Target, a bacterial antibiotic biosynthesis monooxygenase: MSLKVLIKRKVPPAMRDEIMNLIKELRSRATVQTGYITGETLQRLDEPDEFLVISSWQNLDDWNKWMNSAIRTEIRQRIEILAGAKESYEVYYHPGPASATLSGFKGWEGG

Starting nanobody binder, numbered sequentially: QVQLVETGGGSVQAGDSLTLSCAASERIFSLYAIGWYRQVPGKEREPVAALVPSKDYTNYADSVEGRFTISRDNAKNTMYLRMSSLKPEDTAVYYCAADPLSDPRSVYTYWGQGTQVTVSS

The two are predicted to dock like this:
Amino acid sequence: MSLKVLIKRKVPPAMRDEIMNLIKELRSRATVQTGYITGETLQRLDEPDEFLVISSWQNLDDWNKWMNSAIRTEIRQRIEILAGAKESYEVYYHPGPASATLSGFKGWEGG
Amino acid sequence: QVQLVETGGGSVQAGDSLTLSCAASERIFSLYAIGWYRQVPGKEREPVAALVPSKDYTNYADSVEGRFTISRDNAKNTMYLRMSSLKPEDTAVYYCAADPLSDPRSVYTYWGQGTQVTVSS
């Protein structure tokens, strides 16, 4: 069951270049992780210091391995001290009927 | 290589003030962002305040803004966190950290060993 992960971050103008470089480093490392599908970075229109990262992952286990990895944790902490705020995130999956298992998509139910 | 040593922790009563110090082993002001984190046992470290001297920039977590003040003494290569109007929820181990500004691929943020602050109600 694929997931969307929405990560919100404060990116103050004074530290924008530094924080954006760290966000790019996070993305670069995420793209080679098992289960990574895609990602994009967006800036909020009415609050331009707020950034949103939307990423897609094949399953919750693969997201949790990345989320809890030492390298992600280190880069996240570097971003947070420059921003003066912790990241927040929410995890979503498509609302689905009982047919979440597809013939070509058999990850956690069988193979 | 940057070494950081925190001092000034201790036990105080709610409403008291306390000043923490972070002494660095080498000049850090043109190359690093310097900050304070705190950690309650069983929880992740959270940012408290940061100082980027090269950009004349400071920040504070919402939970401490207006009560805590970060400052520096260039001659002593030391950063300070003045904590006033302390609350029991400020009880934590406080860590000083130094992060290179210009190298996102750097392997380190440098961390001190931490100093305990305990605020009794």
């Amino acid at each position: 069951m694929s997931l969307k992960v929405l990560i919100k971050r404060k990116v103050p103008p004074a530290m924008r270049d530094e924080i954006m470089n760290l966000i790019k480093e996070l993305r670069s490392r995420a793209t080679v992780q098992t289960g990574y599908i895609t990602g994009e970075t967006l800036q909020r229109l009415d609050e331009p210091d707020e950034f949103l990262v939307i990423s897609s992952w094949q399953n919750l286990d693969d997201w949790n391995k990345w989320m809890n990895s030492a390298i992600r944790t280190e880069i996240r902490q570097r971003i947070e001290i420059l921003a003066g705020a912790k990241e927040s995130y929410e995890v979503y999956y498509h609302p689905g009927p009982a047919s979440a298992t597809l013939s070509g998509f058999k990850g956690w139910e069988g193979g | 290589q940057v070494q950081l040593v925190e001092t000034g922790g201790g036990s105080v009563q709610a409403g008291d003030s306390l000043t923490l110090s972070c002494a660095a082993s080498e000049r850090i002001f043109s190359l690093y962002a310097i900050g304070w984190y705190r950690q309650v046992p069983g929880k992740e470290r959270e940012p408290v305040a940061a100082l980027v001297p090269s950009k004349d920039y400071t920040n504070y977590a919402d939970s401490v803004e207006g009560r805590f003040t970060i400052s520096r003494d260039n001659a002593k290569n030391t950063m300070y966190l003045r904590m006033s109007s302390l609350k029991p929820e400020d009880t934590a181990v406080y860590y000083c950290a130094a992060d290179p500004l210009s190298d996102p691929r750097s392997v380190y943020t440098y961390w001190g060993q931490g100093t305990q602050v305990t605020v009794s109600s």

All structures and binding outcomes below came from computation, and none was measured.

## Round 1: V107P and T109K

Logged V107P with T109K. Predicted affinity for the target: much worse. In the binder's CDR3, Val107 and Thr109 had only grazed target Glu74, with Thr109 also near target Arg78. The variant could not be placed reliably, so its contacts offered no explanation. The starting design remained the incumbent.

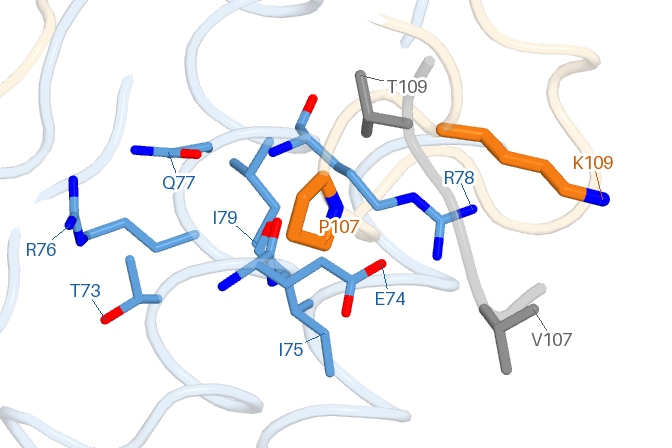
V107P and T109K laid onto the earlier pose near target Glu74 and Arg78, with old side chains gray, new ones orange and target residues blue. These views use one predicted model apiece and draw its polar contacts as dashes; a bond that most other predictions lack is treated as absent in the text.

## Round 2: D99A

Modelled binding after D99A improved greatly. Binder Asp99, in CDR3, had formed a salt bridge with target Arg78, which alanine hardly reached. Binder Pro100 and the Val107 backbone now engaged that arginine, and binder Tyr108 met target Glu74, though some other contacts lapsed. Burying the aspartate may have cost more than its salt bridge repaid. D99A was carried forward.

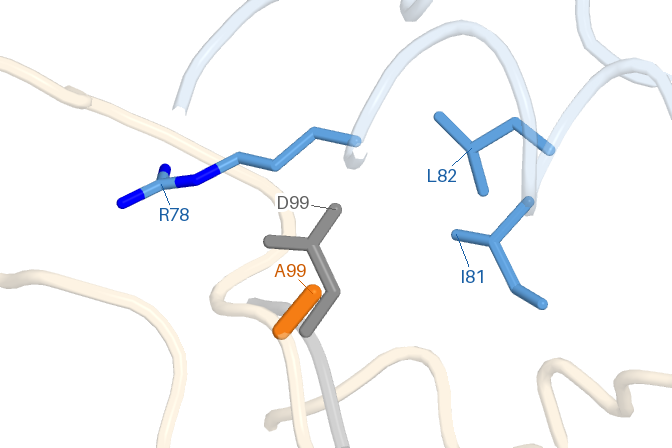
D99A beside target Arg78, Ile81 and Leu82.

## Round 3: Y108R and T109H

With Y108R and T109H, the target was predicted to be held more weakly. In the incumbent, binder Tyr108 rested against target Glu74 and binder Thr109 hydrogen-bonded to it. The new arginine found no lasting partner, while the histidine lay against target Gln77 and Arg78. Releasing Glu74 plausibly hurt, but neither mutation was isolated. Both were dropped.

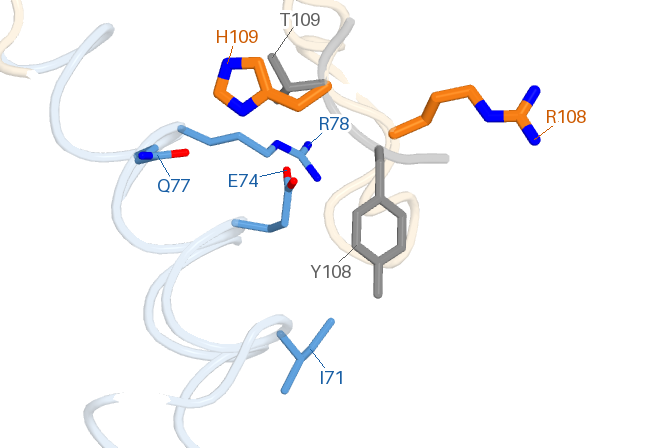
Y108R and T109H near target Glu74, Gln77 and Arg78.

## Round 4: A33W and R105S

Once the binder underwent A33W and R105S, its complex was expected to form more readily. In CDR1, Trp33 covered target Ile81 and Leu82, where alanine had only skimmed Leu82. In CDR3, Ser105 gave up arginine's salt bridge to target Glu25 but also removed a positive charge near target Arg29. Binder Leu101 gained contact with target Glu18 and Leu82. Better hydrophobic burial, less repulsion or both could explain the gain. The pair joined D99A in the incumbent.

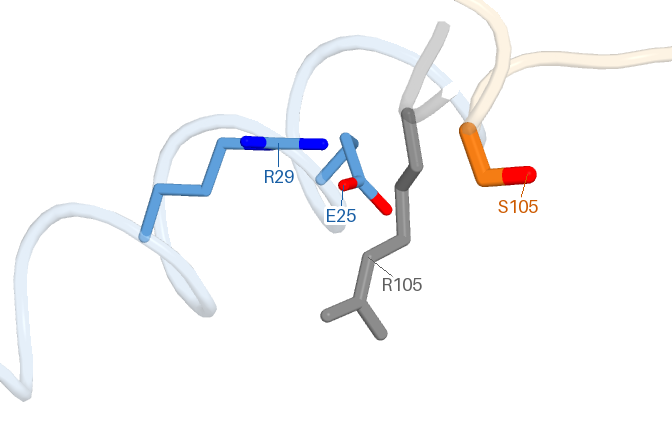
R105S beside target Glu25 and Arg29.

## Round 5: V107P and T109K

On this new background, the V107P and T109K variant was severely impaired in predicted binding. Binder Pro107 lost valine's contact with target Ile71. Binder Lys109 replaced threonine's hydrogen bonds to target Glu74 with a salt bridge, but brought its charge close to target Arg78. Binder Tyr37 also let go of target Gln77. The pair was discarded, with the blame unresolved.

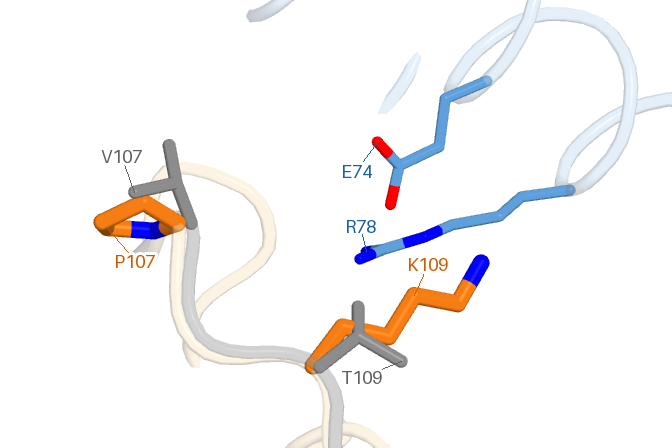
V107P and T109K near target Glu74 and Arg78, with the old binder laid onto the new pose.

## Round 6: V107P

Relative to the incumbent, V107P alone made a roughly equivalent binder in the prediction. Proline left target Ile71 and only brushed target Glu74 and Arg78. Valine's contact therefore seemed dispensable, pointing to T109K as the liability in round 5. The incumbent kept Val107.

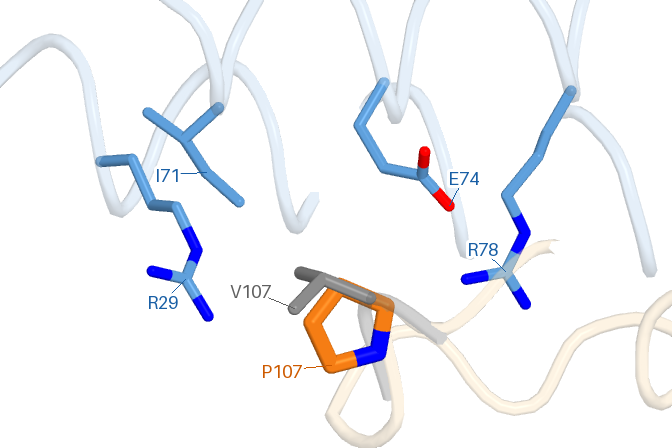
V107P among target Arg29, Ile71, Glu74 and Arg78.

## Round 7: Y57L

Logged Y57L. Computed affinity: worsened. Binder Tyr57, in CDR2, had lain across target Ala14 and Met15 and hydrogen-bonded to the target's Leu82 backbone. Leucine, shorter and lacking a hydroxyl, kept only Met15. The pose shifted, with binder Glu44 switching from target Arg76 to Lys86, which suggested that tyrosine helped set the binder's orientation. Tyr57 stayed.

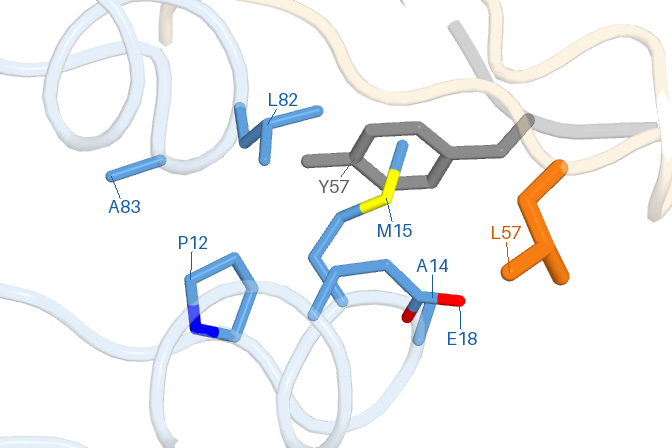
Y57L near target Ala14, Met15 and Leu82.

## Round 8: T109K

Predicted binding after T109K alone deteriorated sharply. The binder lost threonine's backbone and side-chain hydrogen bonds to target Glu74, and lysine lay against the like-charged target Arg78. Binder Tyr37 again released target Gln77, and binder Trp33 left target Ile81. Lost hydrogen bonding and repulsion probably both contributed, and this mutation sufficed to account for round 5. It was rejected.

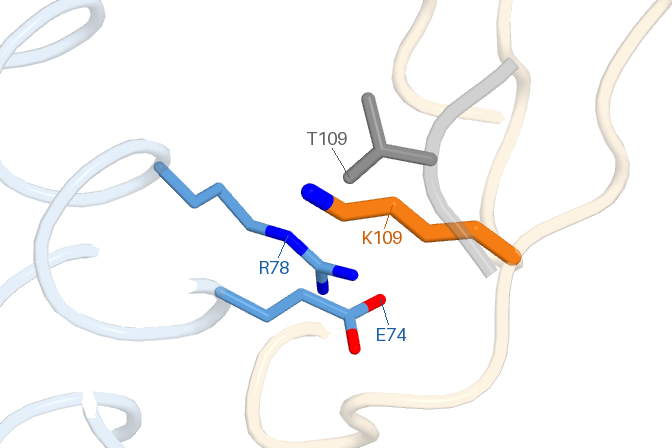
T109K beside target Glu74 and Arg78.

## Round 9: L101T and Y108S

With L101T and Y108S in CDR3, the binder was expected to hold the target more weakly. Its Leu101 had nestled against target Glu18 and Leu82, whereas the smaller threonine scarcely reached Glu18. Binder position 108 only grazed target Glu74, as either tyrosine or serine. Packing was lost at 101, but this round could not assign the decline to either mutation. Neither was kept.

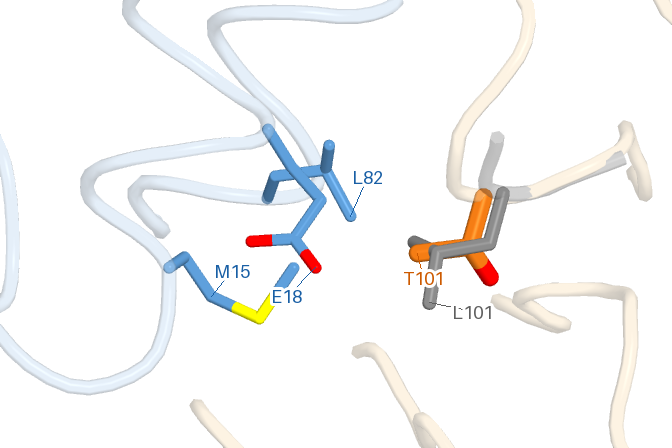
L101T near target Met15, Glu18 and Leu82.

## Round 10: A99D

When the binder underwent the reversion A99D, its complex was predicted to form far less readily. Aspartate restored the salt bridge to target Arg78, while binder Pro47 and Lys55 lost packing against target Lys86 and Met15, respectively. As in round 2, a small neutral residue outperformed the charge pair, perhaps because stripping water from a carboxylate is costly. Ala99 stayed.

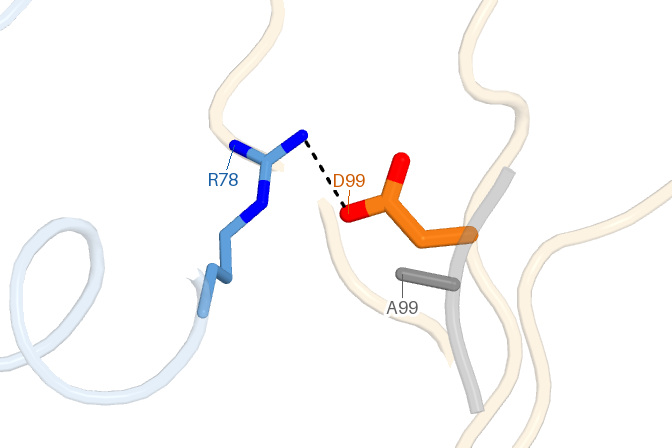
A99D beside target Arg78.

## Round 11: Y108S and T109K

Binding-wise, the Y108S and T109K variant was heavily impaired in the model. Neither new residue held a stable contact, so the hydrogen bonds to target Glu74 disappeared. Binder Tyr37 also lost interactions with target Gln77 and Ile81. Since T109K alone had done large damage, the serine's share was unclear. The incumbent stood.

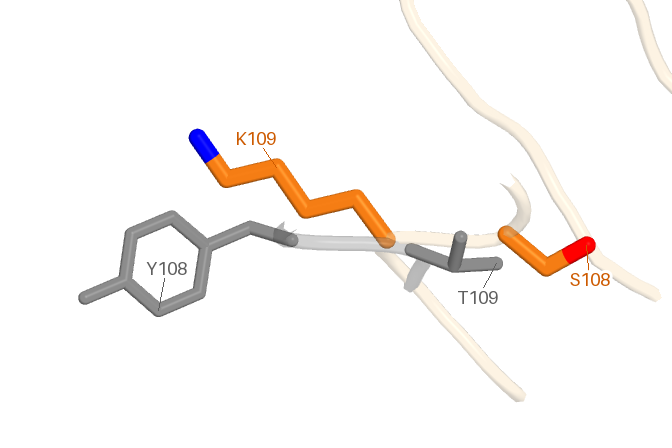
Y108S and T109K, with the old binder laid onto the new pose and no target residue close enough to draw.

## Round 12: K55R

Against the incumbent, K55R made a far poorer predicted binder. In CDR2, arginine preserved lysine's salt bridge to target Glu18 and its contact with target Met15, but no longer packed against Glu18. Binder Trp111 also left target Gln77. These modest changes did not explain so large a drop. Lys55 was retained.

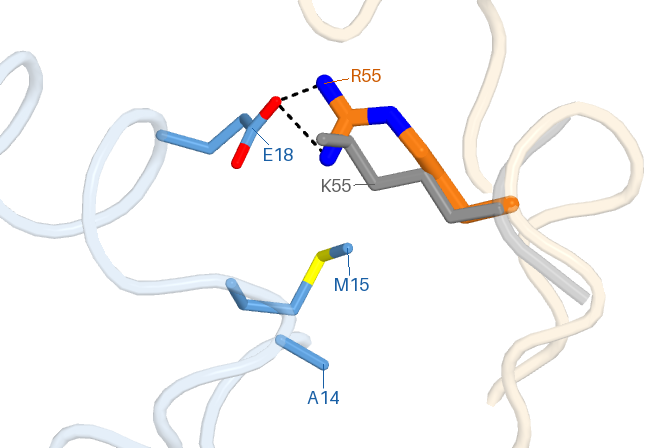
K55R near target Ala14, Met15 and Glu18.

## Round 13: N59L

Logged N59L. Expected affinity: greatly worsened. Binder Asn59, in CDR2, had hydrogen-bonded to the backbone of target Ile81 and Leu82 and sat against target Gly84. The variant gave no trustworthy placement. Leucine is similar in size but lacks the amide, so it presumably could not satisfy the exposed backbone at this helix end. Asn59 stayed.

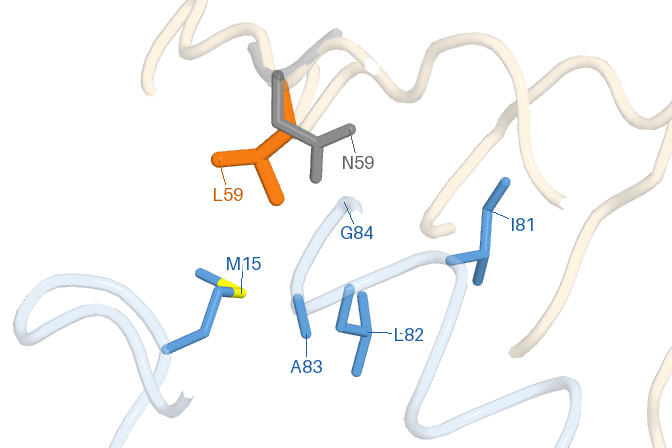
N59L laid onto the earlier pose near target Ile81, Leu82 and Gly84.

## Round 14: S105K

Computed binding after S105K remained comparable. Like serine, lysine at this CDR3 position made only glancing contact with target Glu25 and Arg29. With opposite charges side by side on the target, an added charge may have had little to gain. The incumbent was unchanged.

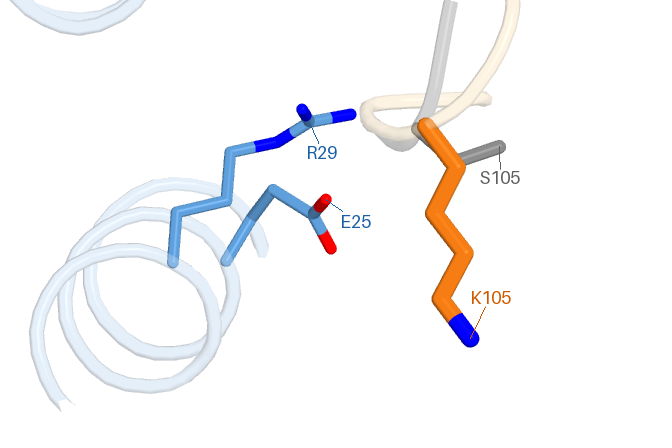
S105K beside target Glu25 and Arg29.

## Round 15: P104M

With P104M, the target was predicted to be held about as tightly. Binder Pro104, in CDR3, had touched target Asn21 and Leu22, and methionine kept only Leu22. Either nonpolar side chain apparently served against that leucine. The mutation was not adopted.

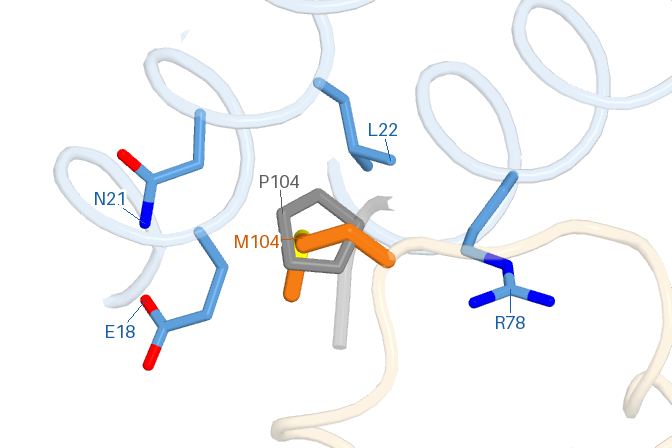
P104M near target Asn21 and Leu22.

## Round 16: L101T and V107P

After L101T and V107P, the modelled complex formed about as readily. Binder Thr101 kept target Glu18 but lost Leu82, and binder Pro107 left target Ile71, while binder Pro104 gained target Glu25. Tolerance of L101T here cast suspicion on Y108S in round 9, although proline might have compensated. The incumbent stood.

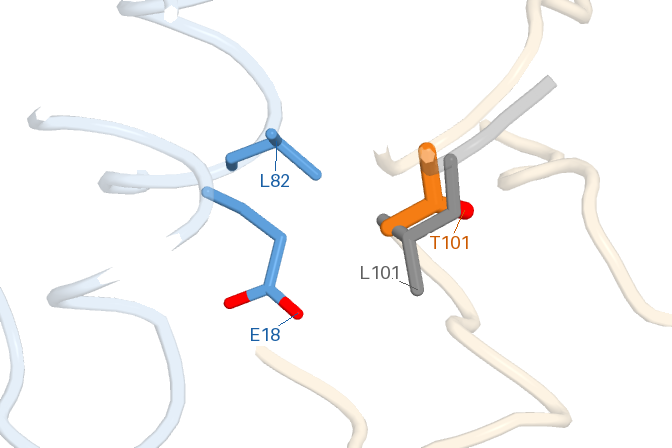
L101T beside target Glu18 and Leu82.

## Round 17: S30N and V107F

In predicted binding, the S30N and V107F variant was essentially unchanged. Binder position 30, in CDR1, had no persistent contact before or after. Binder Phe107 kept target Ile71 and added target Glu25, Arg29, Glu74 and Ile75. The wider footprint brought no evident gain, possibly because much of it was charged. Neither mutation was kept.

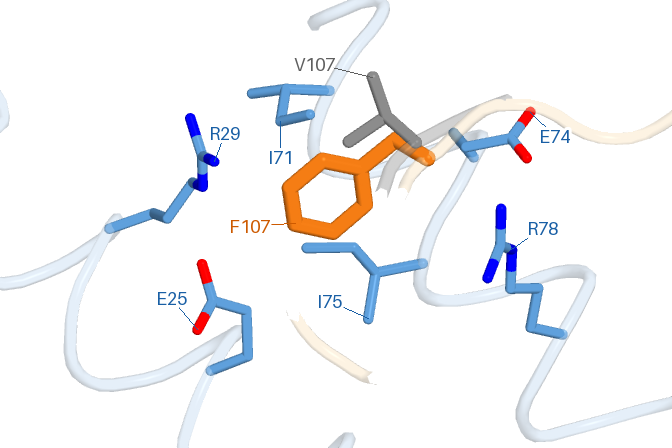
V107F among target Glu25, Arg29, Ile71, Glu74 and Ile75.

## Final design

The best design carried A33W, D99A and R105S. It was predicted to bind far better than the start, with a confidently modelled interface.

Final sequence: QVQLVETGGGSVQAGDSLTLSCAASERIFSLYWIGWYRQVPGKEREPVAALVPSKDYTNYADSVEGRFTISRDNAKNTMYLRMSSLKPEDTAVYYCAAAPLSDPSSVYTYWGQGTQVTVSS

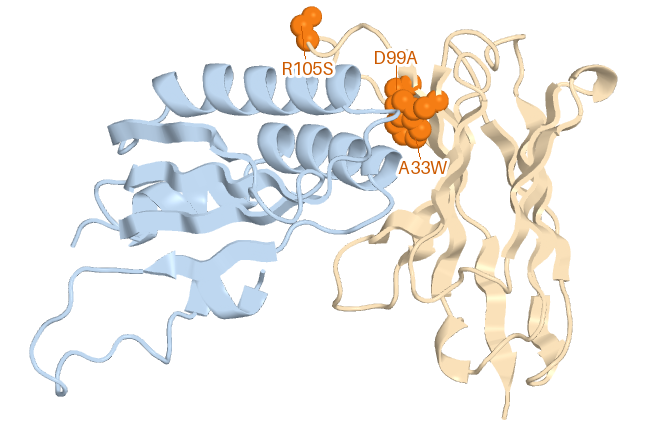
The final complex, with the target pale blue, the binder pale orange and side chains that differ from the start as orange spheres.

## What the target wants

The predictions favored a binder that covered target Ile81 and Leu82 with nonpolar groups and placed specific polar partners around them. Binder Trp33, gained together with Ser105, supplied that cover alongside the untested framework residues Tyr37 and Pro47. In CDR2, the preferences were Asn59's amide and Tyr57's ring and hydroxyl for the target's helix end, and lysine over arginine at 55 for target Glu18. In CDR3, they were small, neutral Ala99 beside target Arg78 and Thr109 hydrogen-bonding to target Glu74.

Binder positions 104, 105 and 107 tolerated substitution. The predictions argued against aspartate at 99, lysine at 109 and leucine at 57 or 59. Replacing binder Tyr108 also looked risky, though it was never tested alone. Neither a new salt bridge nor a larger contact patch guaranteed better predicted binding.